The target was the IS200/IS605 family transposase from a candidate division TA06 bacterium.

Target sequence: MPHSYSKIWVHLVWSTKDRPPYLTKDIKNKVIFHIKEKAKTEGIYVDTVNGVEDHVHCLIDLGLKRSIADTVNLLKGESSHWVNEQALMKFHFNWQIGYGAFSLGESQLDTVRHYILNQEEHHKVKTFVEEFDELLKTYKVAHDDKRP

Starting nanobody, numbered sequentially along its chain: QVQLVESGGGLVQTGGSLRLSCAASGRSFSSRAMGWFRQAPGKEREFVSSIDWSGKDTFYANSVKGRFTISRDNAKNTVYLQMNSLKAEDTAVYYCAAPRLPFYVGPDEENYAYWGQGTQVTVSS

Backbone model:
């Protein structure tokens, strides 16, 4: 019963455990498709999800039902379980503990979506660590040296 | 990864117009926001204008709104600053800049990682 209204865009970022390039192109595409389909069945609106071999970007409308932490736990936890259940890897797959979450206004939506879709070009010359440090710096987030 | 070269500066009378160009080389110009900053003698560098990757969203410092127009031509890897109704206080070295994060369009200069050498604009009475 809606008598509350929201639009809360969040850019989520997380990586493979210890950042190995486990998400080869075929596996990456399967994982990204699964994340989007599972989010839909759980009522989480995903605008865009994309990634490269060692990390994922996800652009969501958070809504009013779940915290950021619960939303990320669902997306990361369910997808790692699914990867292992499907035996997409010859070992037990985990995401890195932690994530980045950065808010954006509606006027930035197209620009951030373009950035997320352009990840392969971006990472021809930049590592995930460099990218994540840039995000933390731009959003003025205090941090230690640990990375998601 | 991005190299920026400004041109189009010079001497102009109060009330006149000038168009600055910034030629970019390197990767991904068409996917990166761009900005203009300026620094007058004895003052700190200040934000002038920025434009997103598509050219659809533009931003201006209050001091230049209505007088300056930023635009871009992604086919030519060039961003422009059309400066109209110039005033003495517009006298400065103008710098083209690109942000560290390609989508950043804000005024905070510490978020801009790539800078041109600048072009002098002098507005005389």
């Amino acid at each position: 019963m809606p008598h509350s209204y929201s639009k809360i865009w969040v850019h989520l970022v997380w990586s493979t455990k210890d950042r190995p390039p486990y998400l080869t192109k075929d596996i990456k595409n399967k994982v990204i498709f699964h994340i989007k389909e599972k989010a839909k069945t759980e009522g989480i609106y995903v605008d865009t999800v994309n990634g490269v071999e060692d990390h994922v970007h996800c652009l969501i409308d958070l809504g009013l039902k779940r915290s950021i932490a619960d939303t990320v736990n669902l997306l990361k936890g369910e997808s790692s379980h699914w990867v292992n259940e499907q035996a997409l890897m010859k070992f037990h797959f985990n995401w890195q503990i932690g994530y980045g979450a950065f808010s954006l206004g509606e006027s930035q939506l197209d620009t951030v979506r373009h950035y997320i879709l352009n990840q392969e070009e971006h990472h021809k010359v930049k590592t995930f660590v460099e990218e994540f440090d840039e995000l933390l710096k731009t959003y003025k987030v205090a941090h230690d040296d640990k990375r998601p | 990864q991005v190299q920026l070269v400004e041109s189009g500066g010079g001497l102009v009378q109060t009330g006149g117009s000038l168009r600055l160009s910034c030629a970019a080389s390197g990767r991904s110009f068409s996917s990166r926001a761009m900005g203009w900053f300026r620094q007058a003698p004895g003052k700190e560098r200040e934000f002038v204008s920025s434009i997103d990757w598509s050219g659809k969203d533009t931003f201006y410092a209050n001091s230049v709104k209505g007088r300056f127009t930023i635009s871009r031509d992604n086919a030519k890897n060039t961003v422009y600053l059309q400066m109209n109704s110039l005033k003495a206080e517009d006298t400065a070295v103008y710098y083209c800049a690109a942000p560290r994060l390609p989508f950043y369009v804000g005024p905070d200069e510490e978020n801009y990682a790539y800078w041109g050498q600048g072009t002098q604009v002098t507005v005389s009475s």

All structures and outcomes here were predicted by computation, and none was measured.

The first mutant carried Y104R, and predicted binding suffered badly relative to the starting design, which served as the reference. Tyr104, in the binder's CDR3 loop, had rested against the target's Thr138. With arginine there, the nanobody could not be placed on the target with confidence. A flexible, charged side chain was probably a poor substitute for an aromatic ring, and the change was dropped.

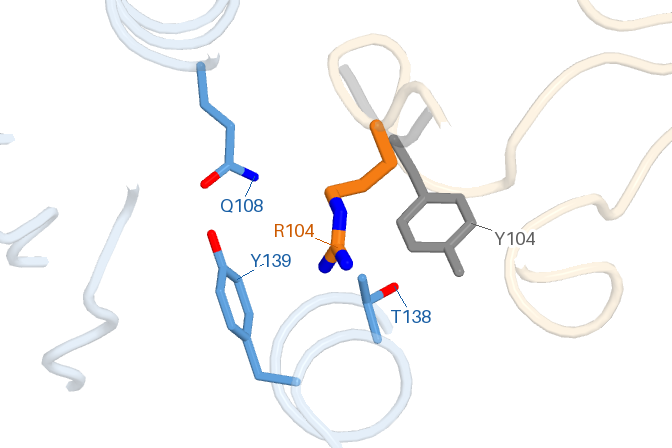
Y104R near target Gln108, Thr138 and Tyr139, with the old side chain in gray, the new one in orange and target residues in blue. Each close-up shows one of several predicted models, with close polar atoms joined by dashes; the text counts only contacts that most of the models share.

Computed against the reference, F103D came out strongly negative for binding. Phe103 of CDR3 had nestled among the target's Thr111, Val112, Tyr115 and Leu135, a largely hydrophobic patch, and the mutant yielded no reliable complex. Burying a carboxylate there would mean stripping away its water with little compensation, a likely reason for the loss. Phenylalanine stayed.

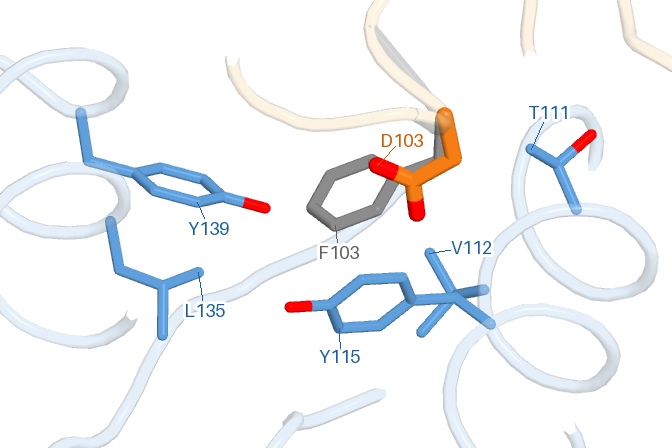
F103D laid onto the earlier design's pose, with target Thr111, Val112, Tyr115 and Leu135.

Introduced into the reference, R100W produced a gain in predicted binding. Arg100 of CDR3 had made a backbone hydrogen bond to the target's Lys126 and touched Glu134 and Lys137, bringing its positive charge close to that of Lys137. Tryptophan instead spread across the target's His122, Lys126, Glu130, Glu131 and Glu134. Elsewhere, binder Glu110 gained packing and a backbone hydrogen bond with target Lys137, and binder Tyr114 gained a hydrogen bond to target Lys126, while binder Asp52 lost its bond to target Thr111. Broader packing and relief of charge repulsion plausibly both helped. This mutant became the reference.

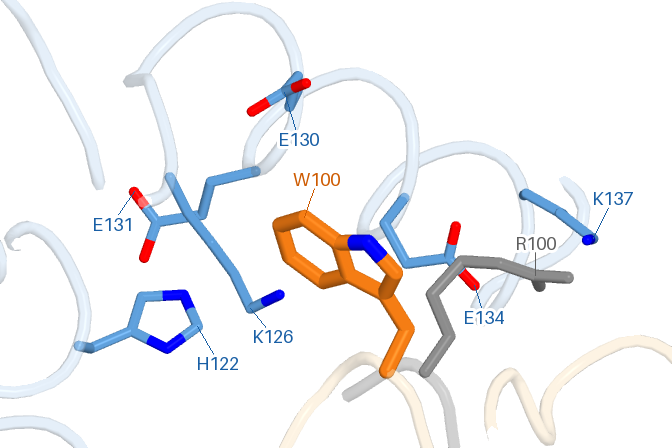
R100W with target His122, Lys126, Glu130, Glu131, Glu134 and Lys137.

N111R seemed to hurt modelled binding. Asn111 of CDR3 had only grazed the target's Glu134, Lys137 and Thr138. Arginine formed a salt bridge with Glu134, hydrogen-bonded to that residue's backbone and to Thr138, and lay against Lys137 and Thr138. Binder Leu101 also reached target Tyr115. However, the binder lost the salt bridge from Asp108 to target Lys140, along with hydrogen bonds from Ser31 to target Asn118 and from Glu110 to target Lys137. These losses may have outweighed the local gains, and the change was not kept.

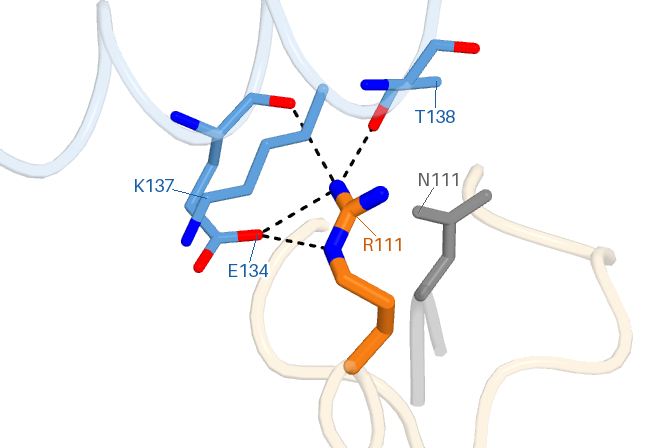
N111R with target Glu134, Lys137 and Thr138.

The W53Y mutant was predicted to be a better binder. Trp53 of CDR2 had leaned on the target's Thr111 and His114. Tyrosine preserved that packing and added a hydrogen bond to target Asp110, suggesting that a ring with a polar tip suited this spot. The gain came even though binder Ser31 lost its hydrogen bond to target Asn118 and binder Phe103 lost touch with target Leu135. W53Y joined R100W in the reference.

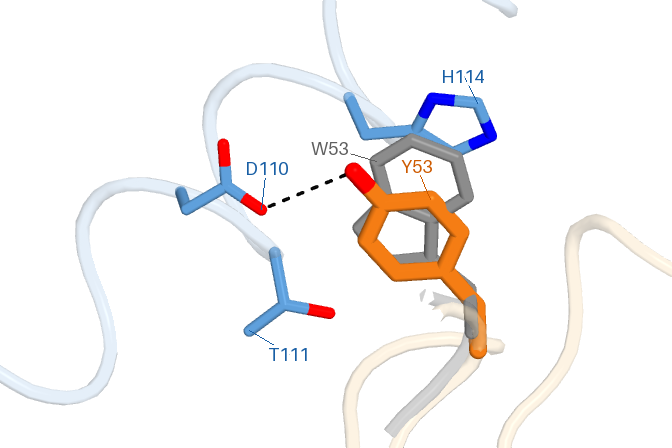
W53Y with target Asp110, Thr111 and His114.

When N111R was tried on this new reference, predicted binding suffered severely. Where the binder's Asn111 had touched target Thr138, arginine also reached Glu134 and Lys137, pairing with the glutamate but sitting near the lysine's like charge. Binder Arg27, Ser31 and Leu101 picked up packing on target Glu121, His114 and Tyr115, respectively. Yet binder Asp108 again lost its salt bridge to target Lys140, and binder Glu110 lost its hold on target Lys137. Disturbing these CDR3 neighbours was a plausible cost, and asparagine stayed.

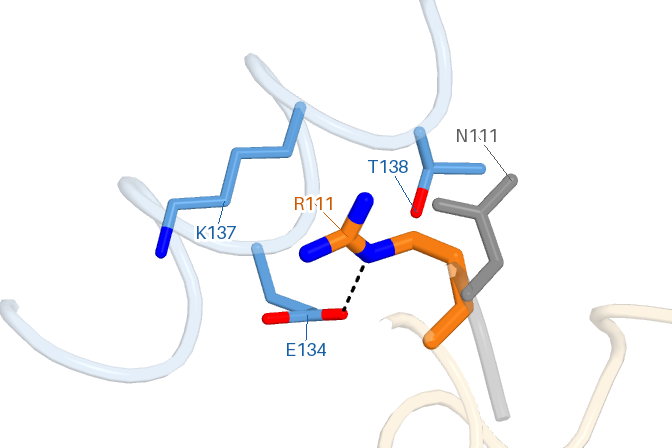
N111R in the design carrying Tyr53, with target Glu134, Lys137 and Thr138.

Compared with the reference, S31H had a negative computed effect on binding. Ser31 of CDR1 had hydrogen-bonded to the target's His114. Histidine kept such a bond and added packing against the same residue, while binder Asn111 lost contact with target Thr138. These small shifts did not clearly explain the decline. The change was set aside.

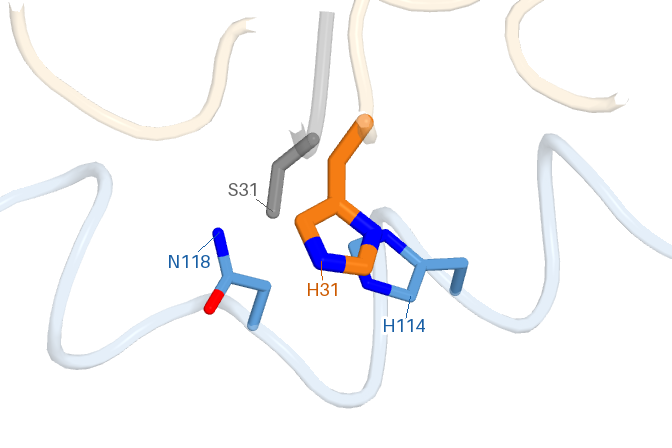
S31H with target His114 and Asn118.

Placed in the reference, D57L brought a gain in predicted binding. Asp57 of CDR2 had scarcely reached the target's Ser107, whereas leucine settled against it, and binder Phe103 recovered its contact with target Leu135. A nonpolar side chain is cheaper to shield from water than a carboxylate, which may have favored the closer fit. The reference now carried R100W, W53Y and D57L.

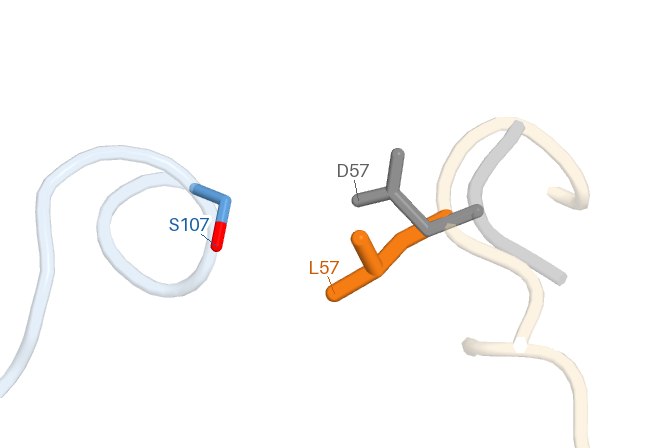
D57L with target Ser107.

In this background, N111R seemed not to matter for predicted binding. Arginine again extended the binder's reach from target Thr138 to Glu134 and Lys137, with the same mix of attraction and repulsion. Binder Glu110 lost its interactions with target Lys137 and Lys140, but this time binder Asp108 kept its salt bridge. That difference might explain why a previously harmful change was tolerated. With no gain, it was not adopted.

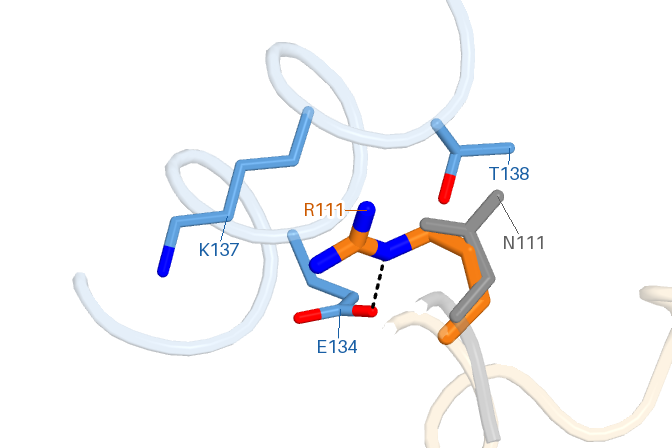
N111R in the design carrying Leu57, with target Glu134, Lys137 and Thr138.

E110W gave what was expected to be a far worse binder. Glu110 of CDR3 had offered a salt bridge to the target's Lys140, plus packing and a backbone hydrogen bond to Lys137. Tryptophan retained only the packing. Farther away, binder Trp100 came off target His122 and Lys126, and binder Arg27 lost its salt bridge with target Glu121. The bulky ring may have shifted how the whole nanobody sat, and glutamate was retained.

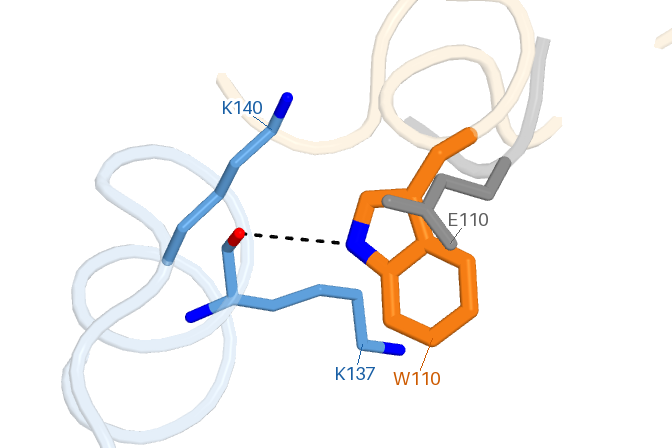
E110W with target Lys137 and Lys140.

As for R27D, predicted binding was essentially unaffected. Arg27 of CDR1 had formed a salt bridge with the target's Glu121 while lying near the positively charged Lys124. Aspartate made no lasting contact with the target. Perhaps the attraction and repulsion had roughly cancelled, so that removing both cost little. The reference kept arginine.

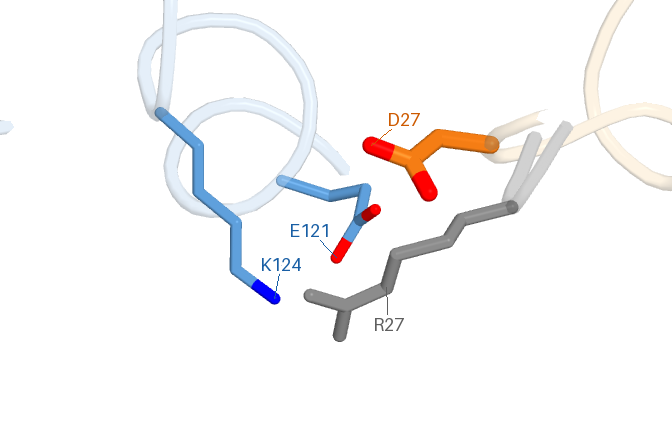
R27D with target Glu121 and Lys124.

Computed against the reference, S31N was flat for binding. Like the binder's original serine, asparagine hydrogen-bonded to target His114, and it added packing against His114 and Asn118. As with histidine, extra contact from this CDR1 position brought no benefit, and serine remained.

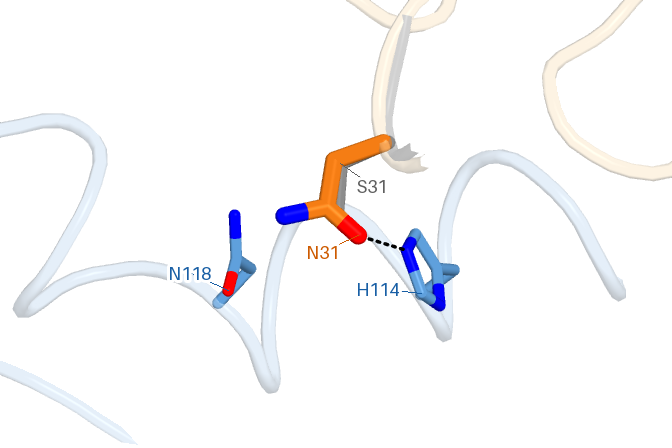
S31N with target His114 and Asn118.

Introduced into the reference, F103L produced a large loss in predicted binding. Binder Phe103 had been seated against target Thr111, Val112, Tyr115 and Leu135, and with leucine no trustworthy binding arrangement emerged. Since leucine is also hydrophobic, the patch apparently needed the size or flat shape of the ring as well. The change was discarded.

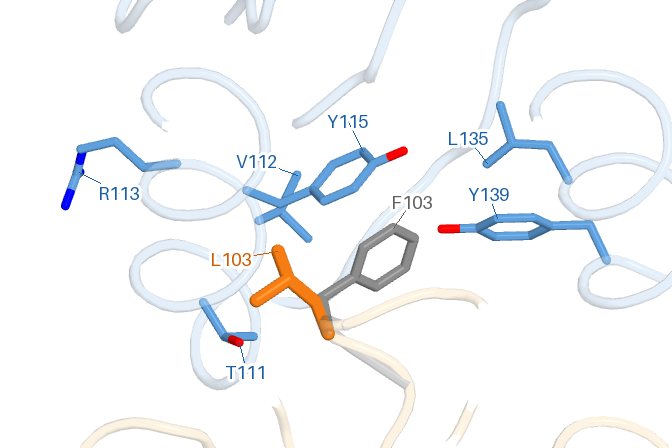
F103L laid onto the earlier design's pose, with target Thr111, Val112, Tyr115 and Leu135.

E110D appeared to make little difference to modelled binding. With the shorter acid, binder position 110 kept its backbone hydrogen bond to target Lys137 but gave up its packing there and its salt bridge to target Lys140. That bridge therefore looked dispensable, suggesting that the trouble with tryptophan had come more from bulk. The reference was unchanged.

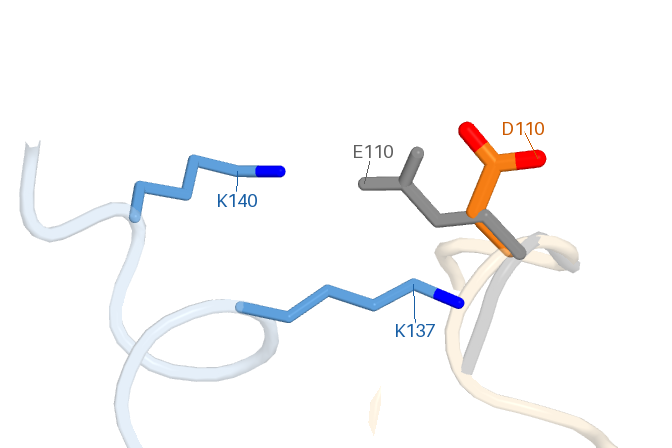
E110D with target Lys137 and Lys140.

The F103Y mutant was predicted to be a worse binder. Tyrosine kept the ring's contacts with target Thr111, Val112 and Tyr115 and hydrogen-bonded to Tyr139, but no longer touched Leu135. Binder Leu101 traded target Glu134 for Tyr115, while binder Trp100 and Glu110 lost packing on target His122 and Lys137, respectively. The ring probably made this milder than aspartate or leucine, but accommodating the hydroxyl seemed to unsettle the loop. Phenylalanine was kept.

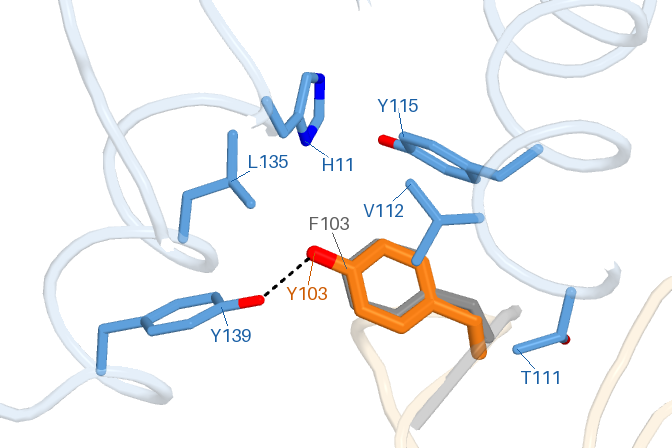
F103Y with target Thr111, Val112, Tyr115, Leu135 and Tyr139.

With Y53K, predicted binding suffered heavily. Binder Tyr53 had lain against the target's Asp110, Thr111 and His114 and hydrogen-bonded to Asp110. Although lysine could in principle pair with that aspartate, the mutant could not be positioned with any certainty. Both tryptophan and tyrosine had supported a complex, so an aromatic face was probably what mattered. Tyrosine stayed.

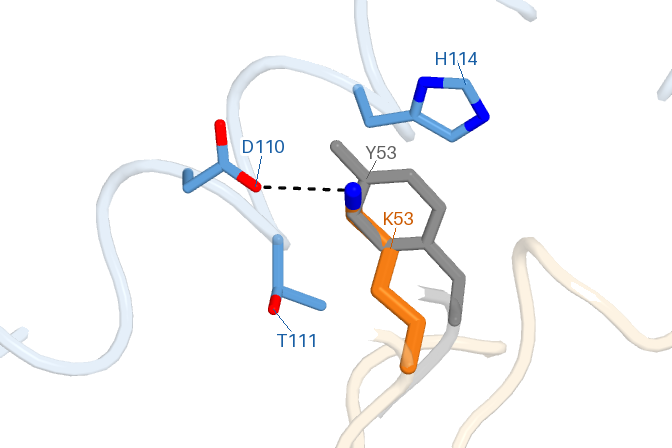
Y53K with target Asp110, Thr111 and His114.

The best design overall combined W53Y, D57L and R100W. It had a confidently modelled interface and was predicted to bind far better than the starting nanobody.

Final sequence: QVQLVESGGGLVQTGGSLRLSCAASGRSFSSRAMGWFRQAPGKEREFVSSIDYSGKLTFYANSVKGRFTISRDNAKNTVYLQMNSLKAEDTAVYYCAAPWLPFYVGPDEENYAYWGQGTQVTVSS

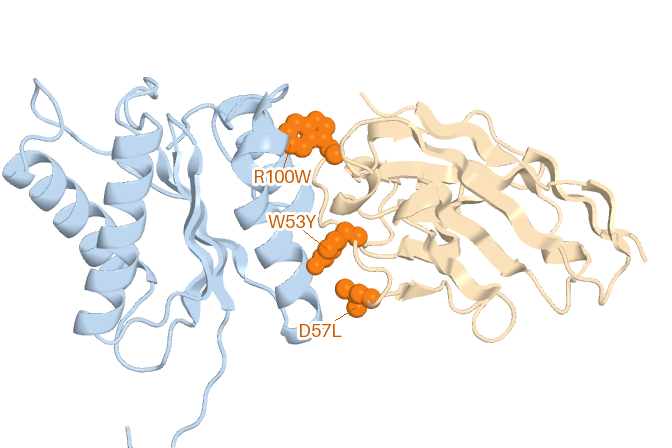
The whole final complex, with the target in pale blue, the binder in pale orange and the side chains changed by W53Y, D57L and R100W as orange spheres.

Taken together, the predictions favored a binder that covered this mostly helical site with aromatic and nonpolar side chains. In CDR3, they favored phenylalanine at 103 for the target's Thr111, Val112, Tyr115 and Leu135, tryptophan at 100 for the surface from target His122 to Glu134, and tyrosine at 104 against target Thr138. Binder Leu101 and Pro102 packed alongside, and Asp108 paired with target Lys140, though these were never varied. In CDR2, the preference was for tyrosine at 53, combining a ring with a hydrogen bond to target Asp110, and for leucine at 57 against target Ser107.

The predictions were more permissive about aspartate at binder positions 27 and 110 and asparagine at 31. They disfavored charged replacements for the rings at 53, 103 and 104, even conservative substitutes for Phe103, tryptophan at 110 and histidine at 31. Arginine at 111 was neutral at best, its new salt bridge always arriving with the loss of neighbouring CDR3 contacts.